# Designing a nanobody against a putative RNA polymerase sigma factor

Target, a putative sigma factor from the Terrabacteria group, possibly a single domain: MDIEHLVSKAKLGDKNSLEMILKEFTPTIIKLSSCVYLSSYNMEDLIQEGYLYLFNIIKKYNPKKSKFKTYANISLKNNYNYLIRQNVKYHGELSYNKEINLDKDEMNYFLKDNFNIEDIFIKKALYKSLKSLDKKEFNILIHYYFKDGSLKDFSIKNNMSYYNCIKLKNTALYNLKEKFERVV

Starting nanobody, numbered sequentially along the chain: QVQLVESGGGLVQAGGSLRLSCAASGFTLSGNSAAWYRQAPGKEREWVAAILGYSGPQRYADSVKGRFTISRDNAKNTVYLQMNSLKPEDTAVYYCNVLRIGRGLLPKLYWGQGTQVTVSA

This is the structural model for those sequences.
């Protein structure tokens, strides 16, 4: 499939070429969407953001500057990073989202990794469940499991006994499991 | 059978208004993203407006911001495009598009047949 040919035809209004381009980039959009954790967006919303932006990418593409695949991969990444920045700034999302900061060669390696769509949904459901926890429960789970912090450090920072941190962590895990099972 | 049927196009004088409708059948529009595109003769098909799935954020192309409004009526399974302060440059065939996420998370795009909008000077 010659993506450059499809893009030139899509610019002229060819509907079939446009659909083929969108289908070609579906795995890319799904994989990039998997890196974005915004509680107000489900996975379908994130995929739709990617498709919407891809239409703009086709319009703006200049074949004299780069190959379309390279241009689109970087541009899609930049758009998801823009979405993260907007939602952290204006919607109170937590700052644990990390922007996708890859050059074009690193981006090609990232996009060639295997992915499992079931794992992506499990991760998104887990994030939503985490966001629904009480603030202290959320904070201890993020500290211990995602930032590799010790419970001793958490106890000092939060003026708690170590024993109470263990109890809080166990309660947070129990509540997380309950909320996750209800998300089905 | 999934179908999208656009209506509401026609001839209008500059400064006028039209409301386009996109009626969906064969699936529930709620939870899916919808968009409006347009294409003038000899030009690229261009995106105009979109309304995202459950959360409902709205997006607009710069050329139509402040003049066009996209909306959704889930009870009627219909997406609308309210077009105000129309200009001759808005003359085009307007297409409805819906993104569905099917089983296995594979997105599928559906297009309507289009409705003609003509804005006279």
């Amino acid at each position: 499939m010659d993506i450059e040919h499809l893009v030139s035809k899509a610019k002229l209004g060819d509907k079939n070429s446009l659909e083929m381009i969108l289908k070609e980039f579906t795995p890319t959009i799904i994989k990039l969407s998997s890196c974005v954790y915004l509680s107000s967006y489900n996975m379908e919303d994130l995929i739709q953001e990617g498709y919407l932006y891809l239409f703009n990418i086709i319009k703006k593409y200049n074949p004299k500057k780069s190959k379309f695949k390279t241009y689109a991969n970087i541009s899609l990444k930049n758009n998801y990073n823009y979405l993260i920045r907007q939602n952290v700034k204006y919607h109170g999302e937590l700052s644990y989202n990390k922007e996708i900061n890859l050059d074009k060669d690193e981006m090609n390696y990232f996009l060639k990794d295997n992915f499992n769509i079931e794992d992506i949904f499990i991760k998104k459901a887990l994030y939503k469940s985490l966001k629904s926890l009480d603030k202290k429960e959320f904070n201890i789970l993020i500290h211990y499991y995602f930032k590799d912090g010790s419970l001793k450090d958490f106890s000092i920072k939060n003026n708690m006994s170590y024993y109470n941190c263990i109890k809080l962590k166990n309660t947070a895990l129990y509540n997380l499991k309950e909320k996750f099972e209800r998300v089905v | 059978q999934v179908q999208l049927v656009e209506s509401g196009g026609g001839l209008v004088q500059a400064g006028g208004s039209l409301r386009l409708s996109c009626a969906a059948s064969g699936f529930t529009l709620s939870g899916n993203s919808a968009a409006w595109y347009r294409q003038a003769p000899g030009k690229e098909r261009e995106w105009v407006a979109a309304i995202l799935g459950y959360s409902g954020p709205q997006r607009y192309a710069d050329s139509v911001k402040g003049r066009f409004t996209i909306s959704r009526d889930n009870a009627k399974n219909t997406v609308y495009l309210q077009m105000n302060s129309l200009k001759p440059e808005d003359t085009a065939v307007y297409y409805c598009n819906v993104l569905r996420i099917g089983r296995g998370l594979l997105p599928k795009l559906y297009w309507g047949q289009g409705t003609q909008v003509t804005v006279s000077a």

All structures and binding effects described here are computed predictions, not measurements.

## N32D and L109Y

Problem: The binder's Asn32 (CDR1) grazes target Gln48, and its Leu109 (CDR3) rests against target Leu22. What follows from N32D with L109Y?

Solution: The design ranks below the start and cannot be placed reliably. Either the new charge or the larger ring could be responsible.

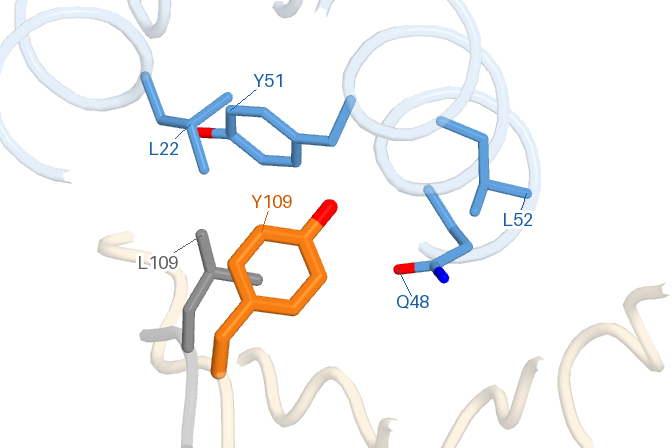
L109Y near target Leu22, Gln48, Tyr51 and Leu52, with the old side chain gray, the new one orange and the target blue. Dashes in these pictures mark polar contacts in a single prediction; the text follows the consensus of the predictions, so the two can differ.

## S33H and A50W

Problem: Binder Ser33 (CDR1) hydrogen-bonds to target Gln48, and binder Ala50 (CDR2) touches target Leu52. How do S33H and A50W fare?

Solution: They are expected to reduce affinity. No dependable binding mode emerges, perhaps because rings crowd sites that held small side chains.

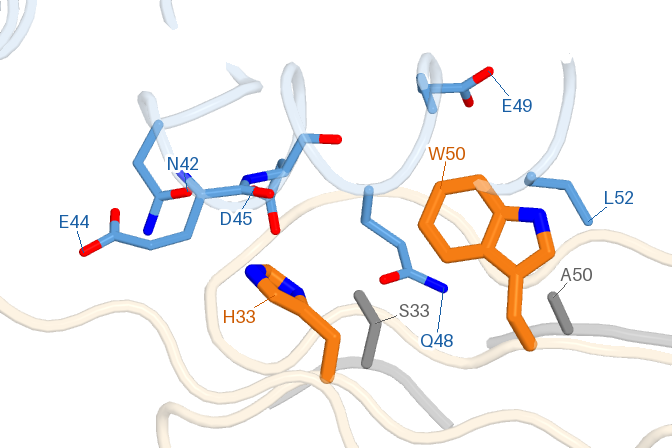
S33H and A50W near target Asp45, Gln48, Glu49 and Leu52.

## S33R

Problem: What if S33R alone replaces the serine bonded to target Gln48?

Solution: The design scores far below the start, and its placement is uncertain. Arginine can donate hydrogen bonds, but is probably too long here.

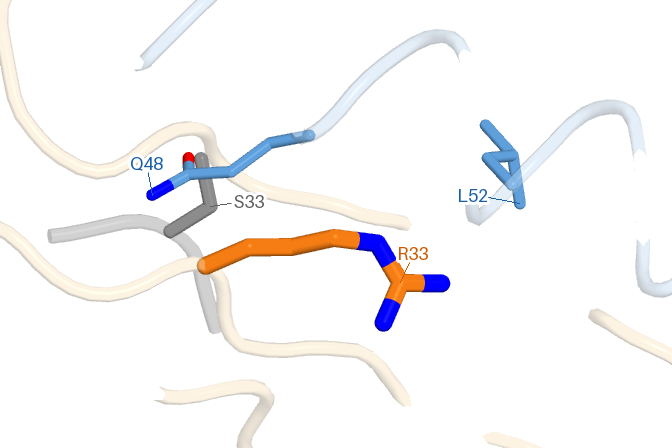
S33R beside target Gln48 and Leu52.

## Y54L

Problem: Binder Tyr54 (CDR2) lies against target Asn42. What does Y54L do?

Solution: The ranking hardly moves. Leucine only brushes target Asp45, suggesting that the ring's contact contributes little.

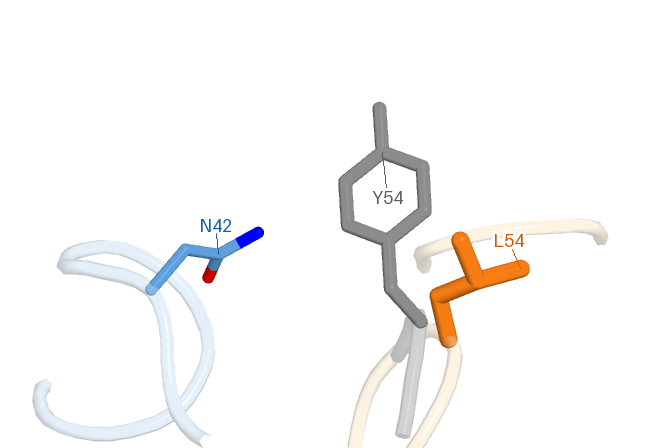
Y54L beside target Asn42.

## Y54V and G104L

Problem: Y54V replaces that same tyrosine, while G104L replaces a CDR3 glycine that skims target Ile117. What results?

Solution: Predicted affinity stays about level. Val54 meets target Asn42 and Asp45, bonding to the latter through a backbone hydrogen bond, while Leu104 finds no lasting partner. Binder Ser33 loses a hydrogen bond to target Gln48, so gains and losses may cancel.

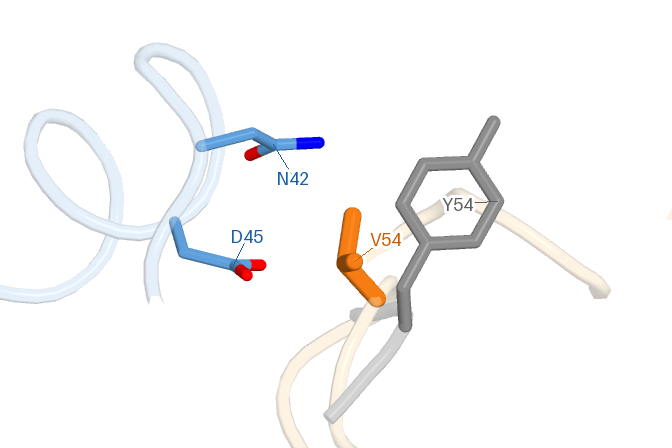
Y54V beside target Asn42 and Asp45.

## I101W

Problem: Binder Ile101 (CDR3) nestles against target Glu44 and Ile47. How does I101W compare?

Solution: It is predicted to destabilize the complex severely, leaving no trustworthy model. The indole is probably too bulky against this helix.

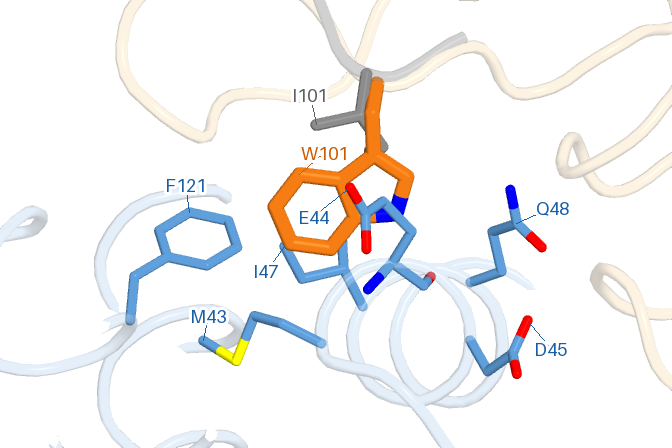
I101W, superimposed on the earlier complex, near target Glu44, Ile47 and Gln48.

## R59V

Problem: Binder Arg59 (CDR2) forms a salt bridge with target Glu49, hydrogen-bonds to target Tyr41 and touches target Leu52. What does R59V bring?

Solution: The design ranks lower, with no secure placement. Short, nonpolar valine can supply neither polar interaction, which likely explains the drop.

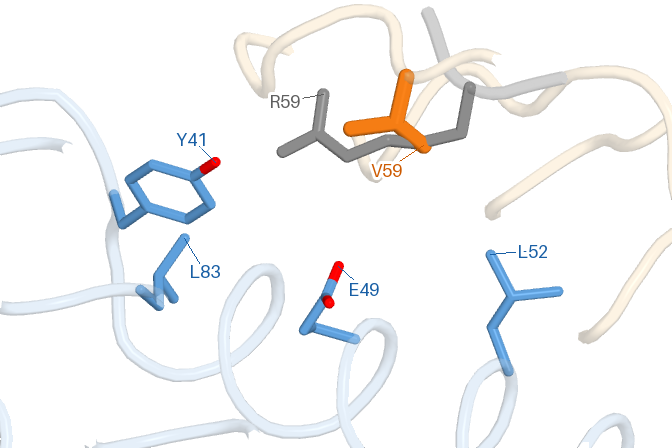
R59V near target Tyr41, Glu49 and Leu52.

## L105I

Problem: Binder Leu105 (CDR3) contacts target Ile117 and Phe121. What is the effect of L105I?

Solution: It scores about the same as the start. The binder shifts, leaving Ile105 only faintly touching target Ile117, while contacts elsewhere are exchanged. The original leucine seems to offer little anchorage.

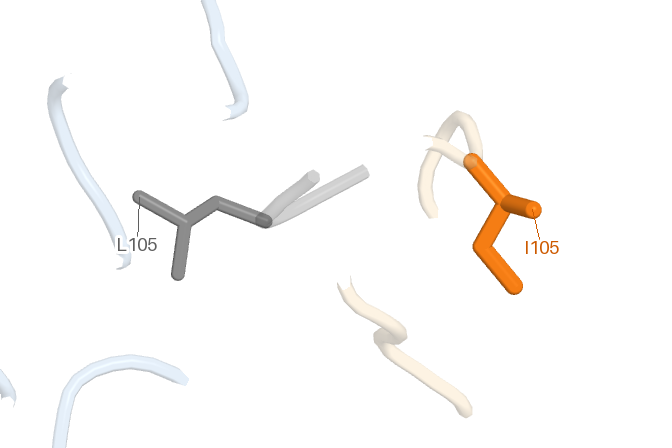
L105I, with the two binders superimposed.

## G53Y and L99S

Problem: Binder Gly53 (CDR2) lightly touches target Asp45 and Gln48. Binder Leu99 (CDR3) sits against target Gln48 and Tyr51, with a backbone hydrogen bond to Gln48. What comes of G53Y with L99S?

Solution: The modelled interface deteriorates sharply, and no arrangement is convincing. Crowding at 53, lost hydrophobic contact at 99, or both could be the cause.

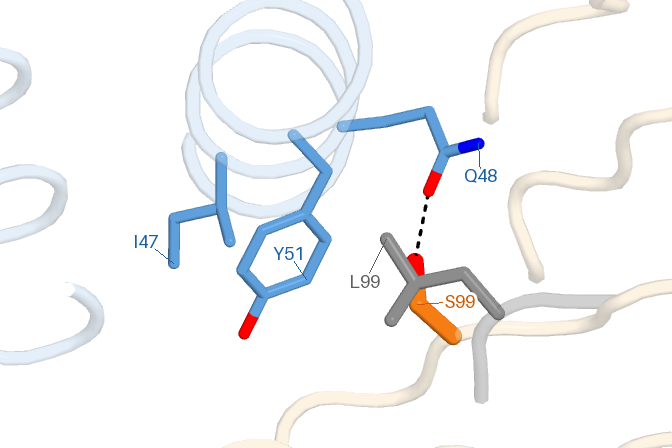
L99S near target Ile47, Gln48 and Tyr51.

## L105Y

Problem: What happens when L105Y replaces the leucine beside target Ile117 and Phe121?

Solution: It is expected to enhance affinity greatly, and becomes the best design so far. Tyr105 lies against target Ile30, Met43, Glu44 and Ile47, and makes a backbone hydrogen bond to target Tyr51. Binder Leu109 gains one to target Glu19. The broad ring probably anchors CDR3 on a largely hydrophobic patch that leucine did not reach.

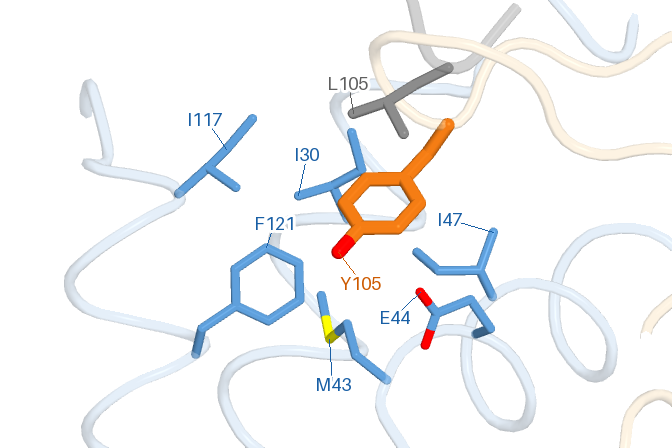
L105Y, with the binders superimposed, near target Ile30, Met43, Glu44, Ile47 and Phe121.

## S33A and I101L

Problem: In the L105Y design, binder Ser33 hydrogen-bonds to target Gln48, and binder Ile101 contacts target Ile47, Gln48 and Tyr51. How do S33A and I101L fare?

Solution: The modelled interface improves, making this the best design so far, with both substitutions carried forward. Ala33 touches target Gln48 without the hydrogen bond, while Leu101 keeps isoleucine's partners and adds target Glu44. Binder Tyr54 gains contacts with target Asn42, Glu44 and Asp45. The fit may be snugger, but neither substitution can be credited alone.

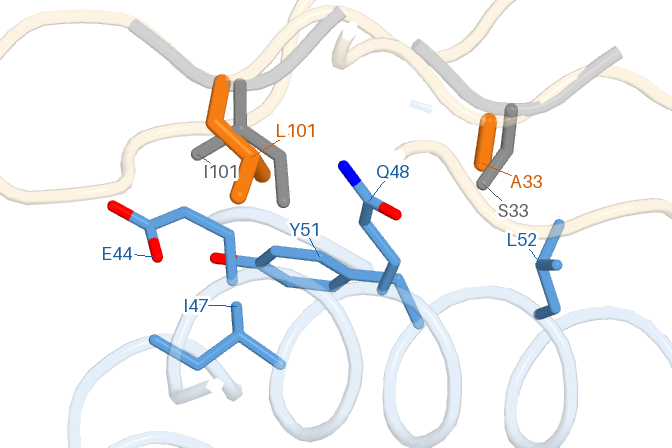
I101L and S33A near target Glu44, Ile47, Gln48 and Tyr51.

## N32H and Y54P

Problem: Binder Asn32 grazes target Gln48. Binder Tyr54 now touches target Asn42, Glu44 and Asp45, with a backbone hydrogen bond to Asp45. What do N32H and Y54P do?

Solution: The design ranks level with the best so far and is not kept. His32 remains peripheral. Pro54, lacking a backbone NH, loses the Asp45 bond but still meets target Asn42 and Glu44. Position 54 again appears tolerant.

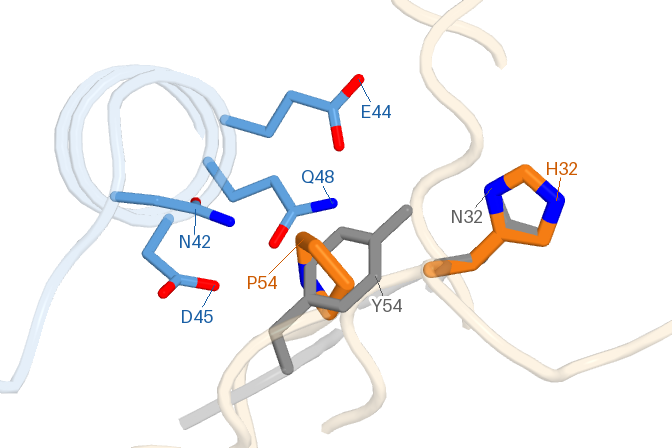
Y54P and N32H near target Asn42, Glu44, Asp45 and Gln48.

## G31T

Problem: Binder Gly31 (CDR1) makes a backbone hydrogen bond to target Gln48. What follows from G31T?

Solution: The design scores below the best so far. The bond survives, so the contacts do not explain this; the loop may need glycine's flexibility.

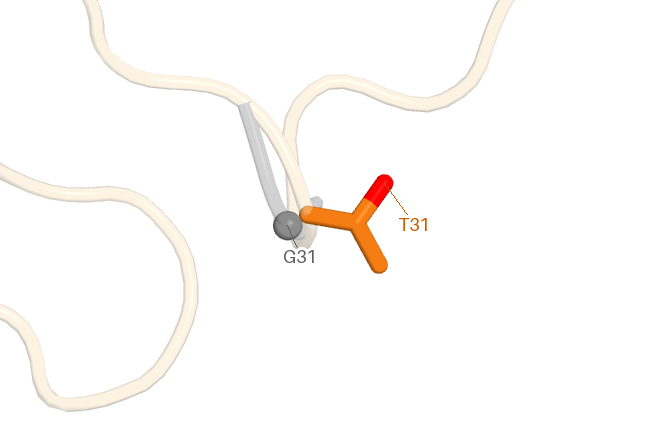
G31T in the binder's CDR1.

## N32L and Y105R

Problem: Binder Asn32 skims target Gln48, while binder Tyr105 now contacts target Ile30, Glu44, Ile47 and Phe121. What results from N32L with Y105R?

Solution: The pair is expected to reduce affinity greatly. Arg105 keeps target Phe121 and forms a salt bridge with target Glu118, but abandons the rest of the patch. Leu32 has no stable contact, the binder shifts, and its Gly31 and Gly53 lose their bonds to target Gln48. Losing the ring is a plausible cause, though N32L may contribute.

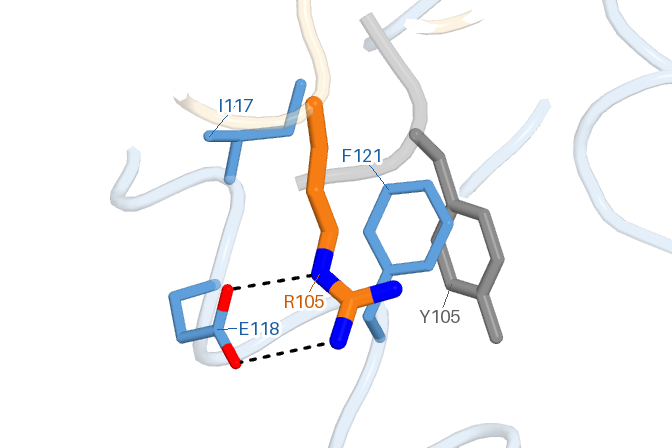
Y105R, with the binders superimposed, near target Ile117, Glu118 and Phe121.

## L52Y and Y105F

Problem: Binder Leu52 (CDR2) contacts target Tyr41, Asp45 and Gln48, and binder Tyr105 covers the patch around target Ile47. How do L52Y and Y105F compare?

Solution: They rank below the best design so far. Phe105 keeps all of tyrosine's contacts. Tyr52 instead turns to target Glu49 and Leu52, hydrogen-bonding to Glu49, and binder Ser55 loses its bonds to target Asp45. A disturbed CDR2 seems the likelier cause, though the missing hydroxyl at 105 may matter.

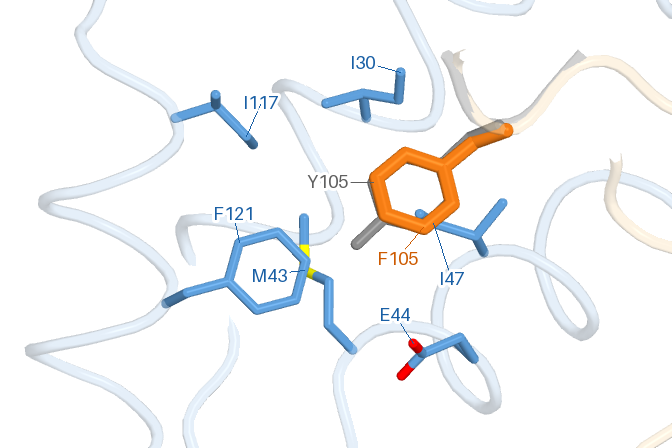
Y105F near target Ile30, Glu44, Ile47 and Phe121.

## P107I

Problem: Binder Pro107 (CDR3) rests against target Leu22, Lys23 and Tyr51. What does P107I do?

Solution: It is predicted to destabilize the complex. Ile107 retains target Leu22 and Tyr51 but not Lys23, and binder Leu99 loses contact with target Gln48. Proline's rigidity may help shape the loop.

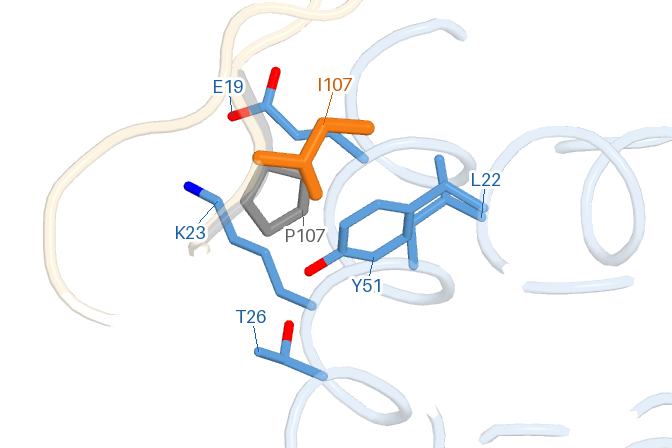
P107I near target Leu22, Lys23 and Tyr51.

## What the target wants from a binder

The best design overall carries S33A, I101L and L105Y, ranks far above the start, and has a confidently predicted interface.

Its sequence: QVQLVESGGGLVQAGGSLRLSCAASGFTLSGNAAAWYRQAPGKEREWVAAILGYSGPQRYADSVKGRFTISRDNAKNTVYLQMNSLKPEDTAVYYCNVLRLGRGYLPKLYWGQGTQVTVSA

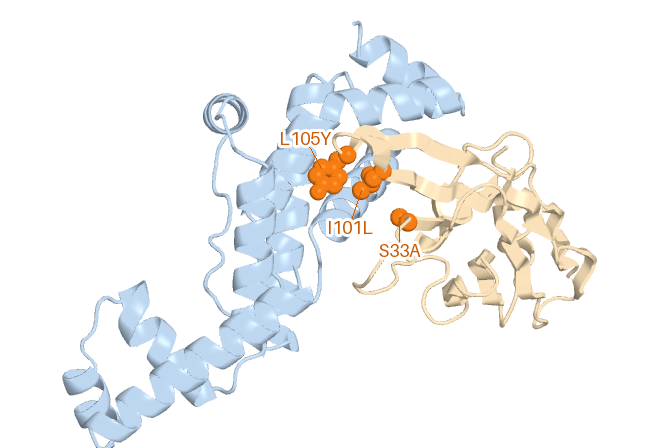
The final complex, with the target pale blue, the binder pale orange and the substituted side chains as orange spheres.

The predictions favor an aromatic ring at binder position 105, with tyrosine best supported, against target Ile30, Glu44, Ile47 and Phe121. Nearby, they favor medium aliphatic side chains at 99 and 101 against target Gln48 and Tyr51, and proline at 107 against target Leu22 and Lys23.

Around target Gln48, they favor small binder residues: glycine at 31, alanine or serine at 33, and probably glycine at 53. Binder Leu52 and Ser55 appear suited to target Asp45, and binder Arg59 supplies a positive partner for target Glu49. Position 54 accepts varied side chains.

The predictions argue against bulk at binder positions 33 and 101, removing the arginine at 59, and replacing Gly31 or Pro107 with branched residues. They also suggest that a new salt bridge is a poor trade for the ring at 105.